# Reshaping a nanobody against a cupin domain

The nanobody covers a mixed surface on its target, a cupin type-2 domain-containing protein from Alphaproteobacteria. Strands and loops there expose valines, leucines and prolines, along with histidines and an aspartate.

Target sequence: MHVTRFADAKPYDARRHHAMVGLQLQGGAESATEAFTCGLSHFLPGGGAEMSASAAEKLYIVVSGEVTVLTEAGTVTLGPLDSCHLAPGEARAIENRSNAVASMLVVLSKTRG

Starting nanobody: EVQLVESGGRLVRTGGSLRLSCAASGSTEIPYIMGWFRQAPGKEREVVALIRSEGGRTWHADFVKGRFTISRDNAKNTVYLQMNSLKPEDTAVYYCAAFYLSTNELYWGQGTQVTVSS

Structure prediction before any mutation:
């Protein structure tokens, strides 16, 4: 069992993101997870991620505020405890269109490589 | 209570320069991100530039790149925006913002008016 206390979570920046602070909760350098990683993203107003795709399967779970997710299938705005699934290779963009910080859990599958 | 006080907004001519400053007080924590947003009449507030406390990393919106430069003084909890080559389109109320990582809270200043005349 590995415990990450939220107060000790390490911040990082993600490529193709702006006005966003990522916190590593599990996986990466924090813990030796096998199947997935989990982070918390804080999107400042106007923050987000560019339209892009990755091999990872993704789950987004909003903790607070609102997050707008754009895909080829459409655009959705998620509020607290709303969630969405993105298939491996599914392209998406992320936007915080509000004037408040939006916080979202991001669970990513690990690609064997 | 965290308070942000902006200063430096005024009327300037097209092509002119202006420096905004904003001091944060009311917390012993250094804001993780400070930055500037702006809102023109009838438009939504938009991010102009952001600066992190650690590493001094900056981000500038494309519409101000090469013209505006953000900087900060962590000892004073103060952020600056150097605005050069001003255009009438830069006319807006400019808001200072500070994000505190331990509380995940974003604070706003009251805004300072920048007006660029032709």
């Amino acid at each position: 069992m590995h415990v990450t206390r939220f107060a000790d979570a390490k911040p990082y920046d993600a490529r193709r993101h702006h006005a966003m602070v990522g916190l590593q909760l599990q996986g990466g350098a924090e813990s030796a997870t096998e199947a997935f990683t989990c982070g918390l993203s804080h999107f400042l107003p106007g923050g987000g991620a560019e339209m892009s795709a990755s091999a990872a399967e993704k789950l987004y779970i909003v903790v607070s505020g609102e997050v707008t997710v754009l895909t080829e299938a459409g655009t959705v705005t998620l509020g607290p405890l709303d969630s969405c699934h993105l298939a491996p290779g599914e392209a998406r963009a992320i936007e915080n269109r509000s004037n408040a910080v939006a916080s979202m859990l991001v669970v990513l599958s690990k690609t064997r490589g | 209570e965290v308070q942000l006080v902006e200063s430096g907004g005024r009327l300037v001519r097209t092509g002119g320069s202006l420096r905004l400053s904003c001091a944060a007080s009311g917390s012993t924590e250094i804001p993780y991100i400070m930055g500037w947003f702006r809102q023109a009449p009838g438009k939504e507030r938009e991010v102009v530039a952001l600066i992190r406390s650690e590493g001094g990393r900056t981000w500038h919106a494309d519409f101000v790149k090469g013209r505006f430069t953000i900087s900060r003084d962590n000892a004073k909890n103060t952020v600056y925006l150097q605005m050069n080559s001003l255009k009438p389109e830069d006319t807006a109320v400019y808001y200072c913002a500070a994000f505190y990582l331990s509380t995940n809270e974003l604070y706003w200043g009251q805004g300072t008016q920048v007006t660029v005349s032709s």

All structures and binding effects here come from computation rather than measurement, and may be mistaken. Numbering is sequential along each chain and follows no antibody scheme. Every swap is made in the binder, starting from the incumbent, the best design so far, and each new design is judged against it.

1. What does Arg52Tyr do in CDR2, where the arginine forms a salt bridge with target Asp13 and a hydrogen bond to the Met20 backbone? The design is predicted to bind better and becomes the incumbent. Tyrosine gives up the salt bridge but hydrogen-bonds to the target backbone at Ala19 and Met20. Its rigid ring may present a polar tip more steadily than a flexible arginine can.

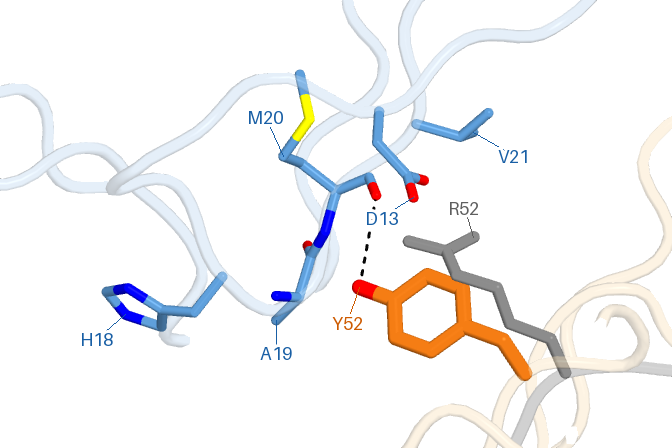
Arg52Tyr beside target Asp13, Ala19 and Met20, with the old side chain gray, the new one orange and target residues blue. These views use one predicted model apiece and draw its polar contacts as dashes; the text goes by what most predictions agree on, which may be fewer bonds.

2. Binder Tyr32 rests against target Pro11 and Val21, while binder Asn104 hydrogen-bonds to target His42. How does Tyr32Phe+Asn104Asp fare? It brings a large predicted loss. Phenylalanine keeps only Val21, and aspartate merely grazes target His42 and Val101. The missing hydroxyl, the new charge or both could be responsible.

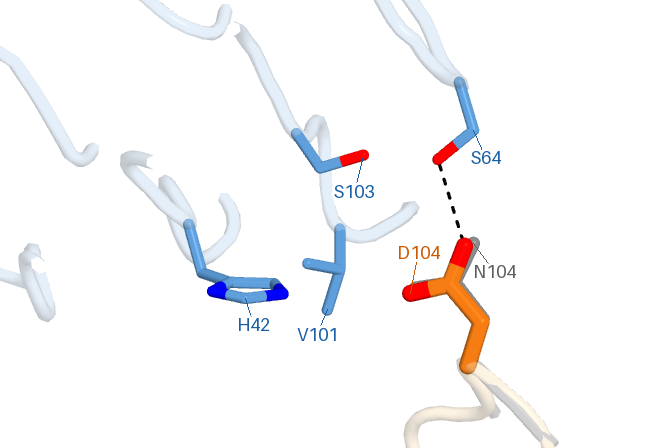
Asn104Asp near target His42 and Val101, with the old binder laid onto the new pose.

3. Ser102 in CDR3 has no lasting contact with the target, so what follows from Ser102Tyr? The modelled interface improves, and the swap is kept. Tyrosine lies against target Phe6, Ala7 and Leu23 and hydrogen-bonds to the Ala9 backbone. The larger side chain probably spans a gap that serine cannot, extending the interface onto a target helix.

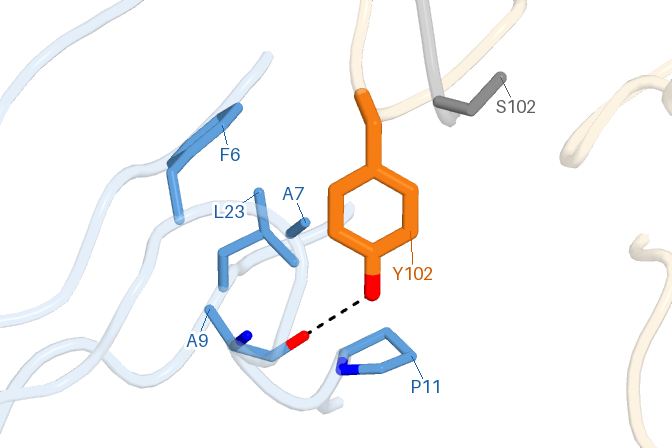
Ser102Tyr with target Phe6, Ala7, Ala9 and Leu23.

4. What happens when Trp59Gly removes the CDR2 ring that leans on target His18? Predicted binding is about the same, and the incumbent stays. Glycine makes no steady contact, while binder Leu50 picks up target Leu44. Either the His18 contact is worth little or the new one offsets its loss.

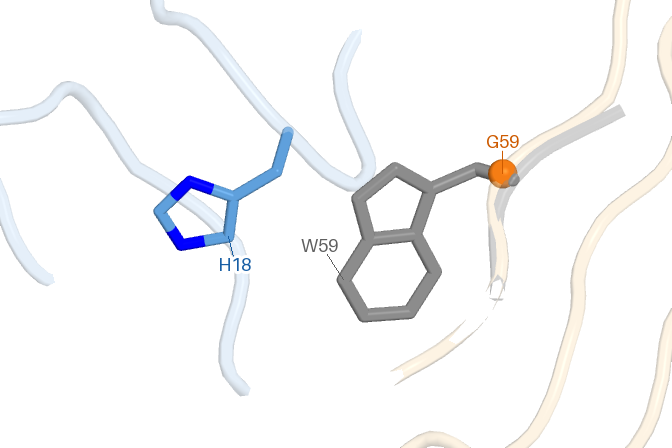
Trp59Gly next to target His18.

5. In CDR1, how does Tyr32Leu suit the spot against target Pro11 and Val21? This design is predicted to bind far worse. Leucine leaves both partners and only brushes target Phe6 and His42, while binder Tyr52, Leu101 and Tyr102 each lose a contact. Such scattered changes suggest that Tyr32 helps seat the whole nanobody.

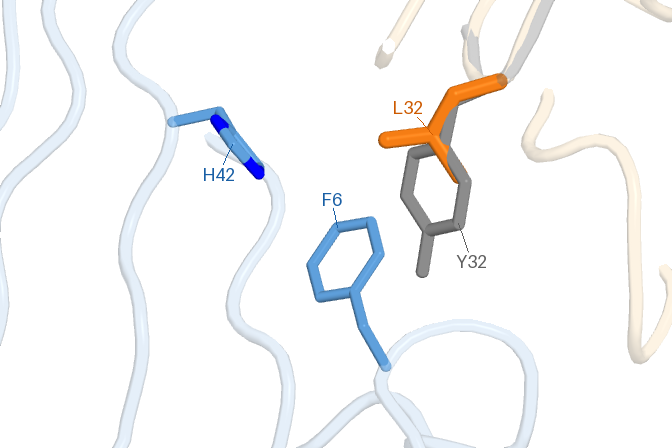
Tyr32Leu with target Phe6 and His42, the old binder superimposed on the new pose.

6. Binder Arg57 pairs with target Asp13, and binder Phe99 touches target Val21, His42, Leu44 and Val101. What comes of Arg57Lys+Phe99Ile? The modelled interface deteriorates sharply. Lysine preserves the salt bridge, but isoleucine reaches only Leu44, and binder Asn104 loses its hydrogen bond to His42. Losing the broad ring is a plausible cause, though neither swap is tested alone.

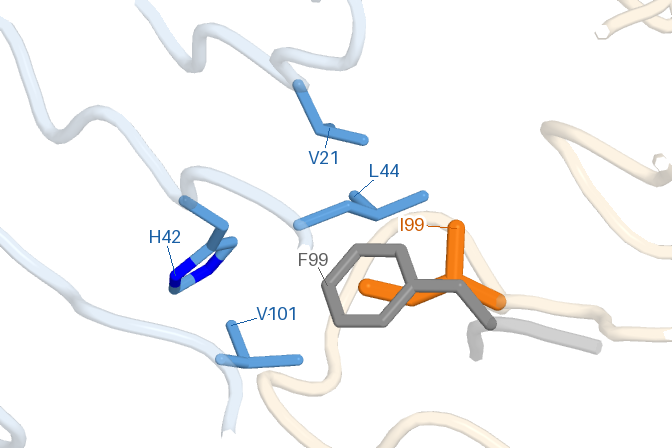
Phe99Ile among target Val21, His42, Leu44 and Val101.

7. What about Leu50Phe+Leu106Met, where the first leucine meets target Ala19 and the second meets Pro45 and Val101? The pair is expected to hurt badly. Both new side chains keep those partners and add target Leu44, while binder Tyr102 loses target Phe6. The contacts do not readily explain so large a setback.

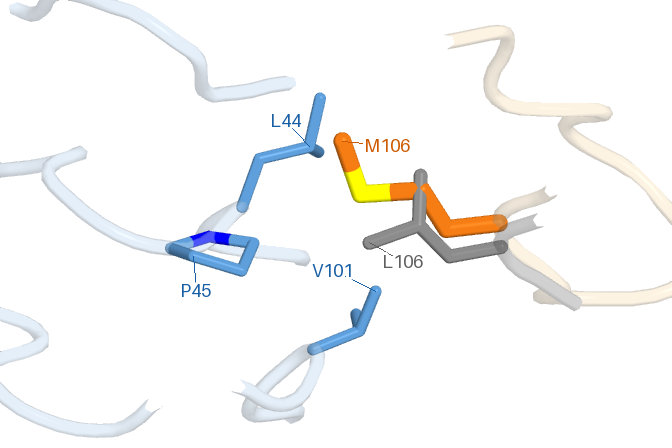
Leu106Met beside target Leu44, Pro45 and Val101.

8. Leu101 in CDR3 nestles among target Pro11, Val21 and Leu23. How does the site receive Leu101Asp? The swap is predicted to impair binding severely, and no reliable bound arrangement emerges. A likely reason is that the carboxylate would have to shed water among nonpolar neighbors that offer nothing in return.

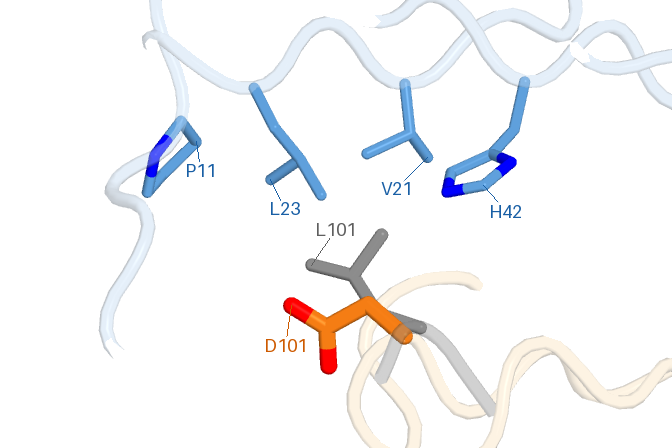
Leu101Asp with target Pro11, Val21 and Leu23.

9. And what does Leu101Tyr make of the same three target residues? The design is predicted to bind worse. Tyrosine retains only Leu23, and the adjacent binder Tyr102 loses target Phe6 and Leu23. Taken with the aspartate result, this suggests a space suited to a nonpolar side chain of moderate size.

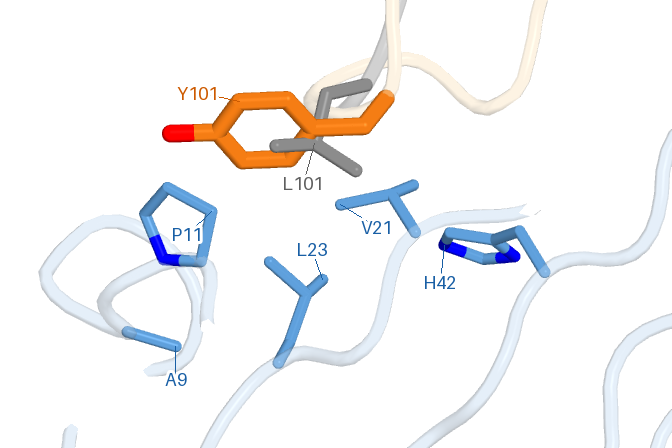
Leu101Tyr with target Pro11, Val21 and Leu23.

10. Binder Arg57 holds target Asp13, while binder Tyr102 engages target Phe6, Ala7, Ala9 and Leu23. Where does Arg57Ser+Tyr102Ser lead? The predicted loss is large. Neither serine stays in touch with the target, presumably because both are too short, so a salt bridge and an aromatic contact patch vanish together.

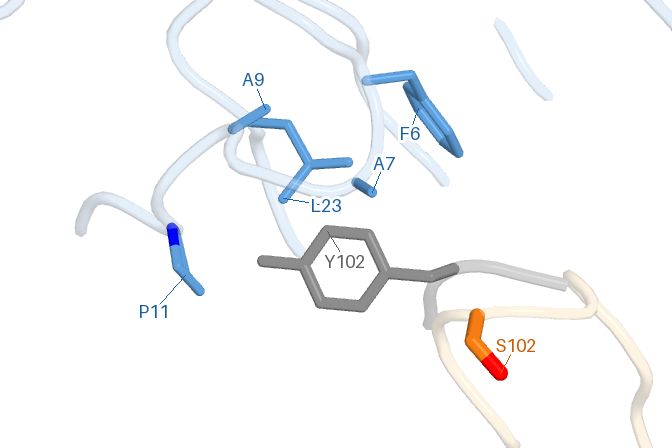
Tyr102Ser opposite target Phe6, Ala7, Ala9 and Leu23.

11. How does Tyr52Leu play out, given that the incumbent's tyrosine hydrogen-bonds to the backbone of target Met20? It is predicted to bind much worse. Leucine makes only glancing contact with target Asp13. Arginine and tyrosine both bring a hydrogen-bonding group to that backbone, and leucine's lack of one probably matters.

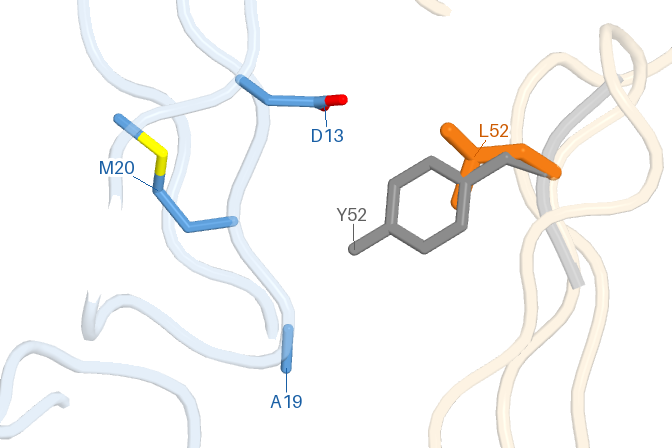
Tyr52Leu near target Asp13, Ala19 and Met20.

12. Tyr102Ser+Glu105Lys replaces the ring beside target Phe6, Ala7, Ala9 and Leu23, and reverses the charge of a CDR3 residue with no regular target partner. What is the net effect? The pair is predicted to impair binding. Neither new residue settles against the target. Since this undoes the swap from design 3, the missing tyrosine is the likely cause, with lysine's share unknown.

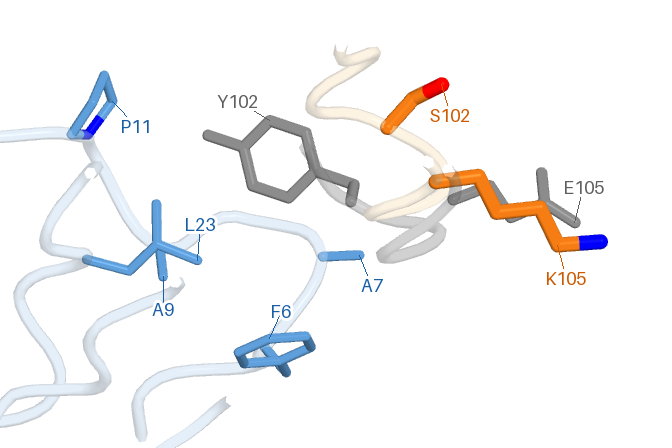
Tyr102Ser+Glu105Lys with target Phe6, Ala7, Ala9 and Leu23.

13. Glu54 in CDR2 just skims target Pro11, so what does Glu54Arg bring? Predicted binding hardly moves, and the swap is not kept. Arginine does rest on Pro11, but it forms no salt bridge, which may be why the sign of the charge matters little here.

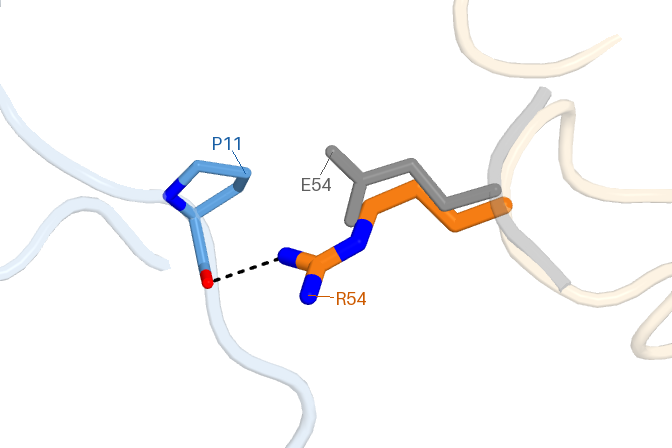
Glu54Arg beside target Pro11.

14. What results from Phe99Asp, at the CDR3 position surrounded by target Val21, His42, Leu44 and Val101? It is expected to hurt greatly, and the nanobody can no longer be placed with confidence. A short, charged side chain probably leaves this mostly hydrophobic patch unfilled and is costly to bury.

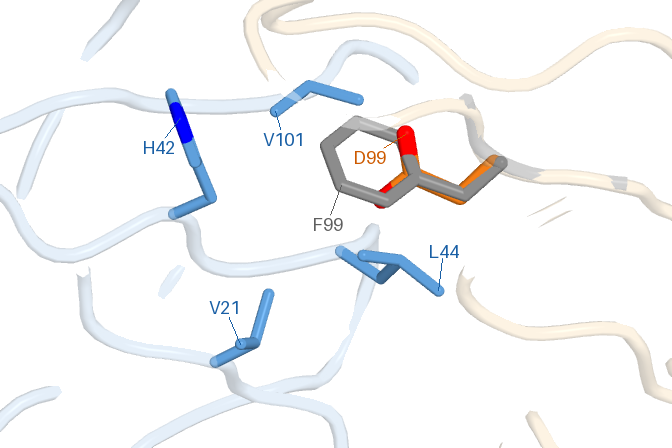
Phe99Asp laid onto the earlier design's pose, with target Val21, His42, Leu44 and Val101.

15. Binder Trp59 leans on target His18, and binder Asn104 hydrogen-bonds to target His42 and Ser103. How does Trp59Tyr+Asn104Ser compare? It yields a predicted gain and becomes the incumbent. Tyrosine keeps His18, serine keeps the bond to His42 alone, and binder Leu50 gains target Leu44. The smaller side chains may let the surfaces settle together, but neither swap can be credited separately.

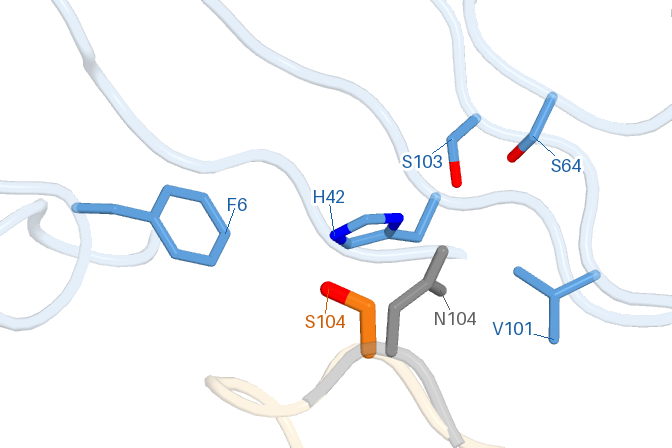
Asn104Ser near target His42, Val101 and Ser103.

16. With binder Leu50 now touching target Ala19 and Leu44, what does Leu50Val do? The design is predicted to bind about as well, so leucine stays. Valine holds Ala19 and releases Leu44, while binder Val47 meets target Gly46, possibly an even trade.

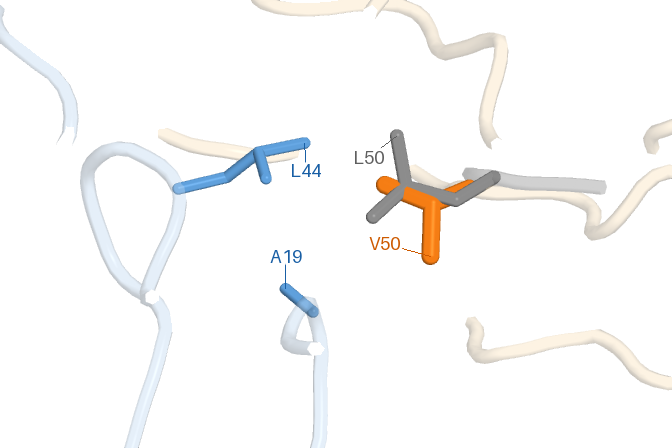
Leu50Val with target Ala19 and Leu44.

17. Glu29 in CDR1 has no persistent target contact. What becomes of Glu29Leu? Predicted binding is essentially unchanged, and the incumbent stands. Leucine finds no partner either, probably because the position lies too far from the target.

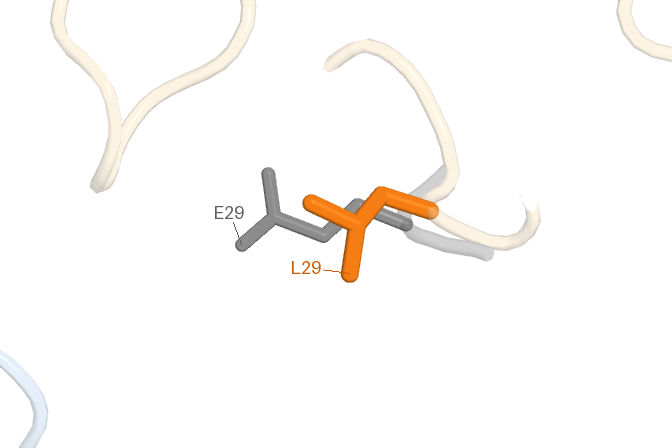
Glu29Leu, with no target residue close enough to be drawn.

The best design overall is design 15, which carries Arg52Tyr+Trp59Tyr+Ser102Tyr+Asn104Ser. It is predicted to bind far better than the starting nanobody, and its interface is modelled with confidence.

Final nanobody: EVQLVESGGRLVRTGGSLRLSCAASGSTEIPYIMGWFRQAPGKEREVVALIYSEGGRTYHADFVKGRFTISRDNAKNTVYLQMNSLKPEDTAVYYCAAFYLYTSELYWGQGTQVTVSS

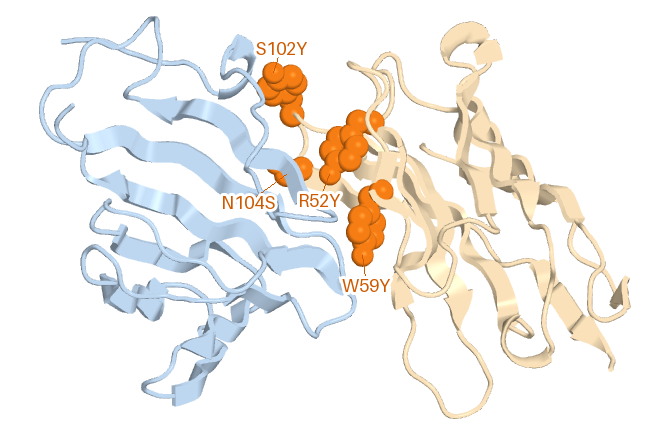
The final complex, with the target pale blue, the binder pale orange and the side chains that differ from the start as orange spheres.

On this target, the predictions favor a closely fitted hydrophobic center. Binder Phe99 spreads its ring across target Val21, His42, Leu44 and Val101, binder Leu101 fits among target Pro11, Val21 and Leu23, and binder Tyr32 covers target Pro11 and Val21. The binder's Ile33, Phe37, Leu50 and Leu106 add nonpolar contacts around target Leu44 and Pro45.

Around that center, they favor binder tyrosines that reach the target's backbone: Tyr52 bonds to Met20, and Tyr102 bonds to Ala9 while covering the nearby helix. The best design also keeps a positive charge at binder position 57 facing target Asp13 and a small, neutral hydrogen-bonding residue at 104 facing target His42, although both positions are varied only in paired swaps. Binder positions 29, 54 and 59 appear tolerant, and 50 accepts valine.

The predictions argue against negative charge at binder positions 99 and 101, a bulky ring at 101, leucine in place of Tyr32 or Tyr52, and shrinking Tyr102. They also disfavor Leu50Phe+Leu106Met, a reminder that touching more of the target need not improve predicted binding.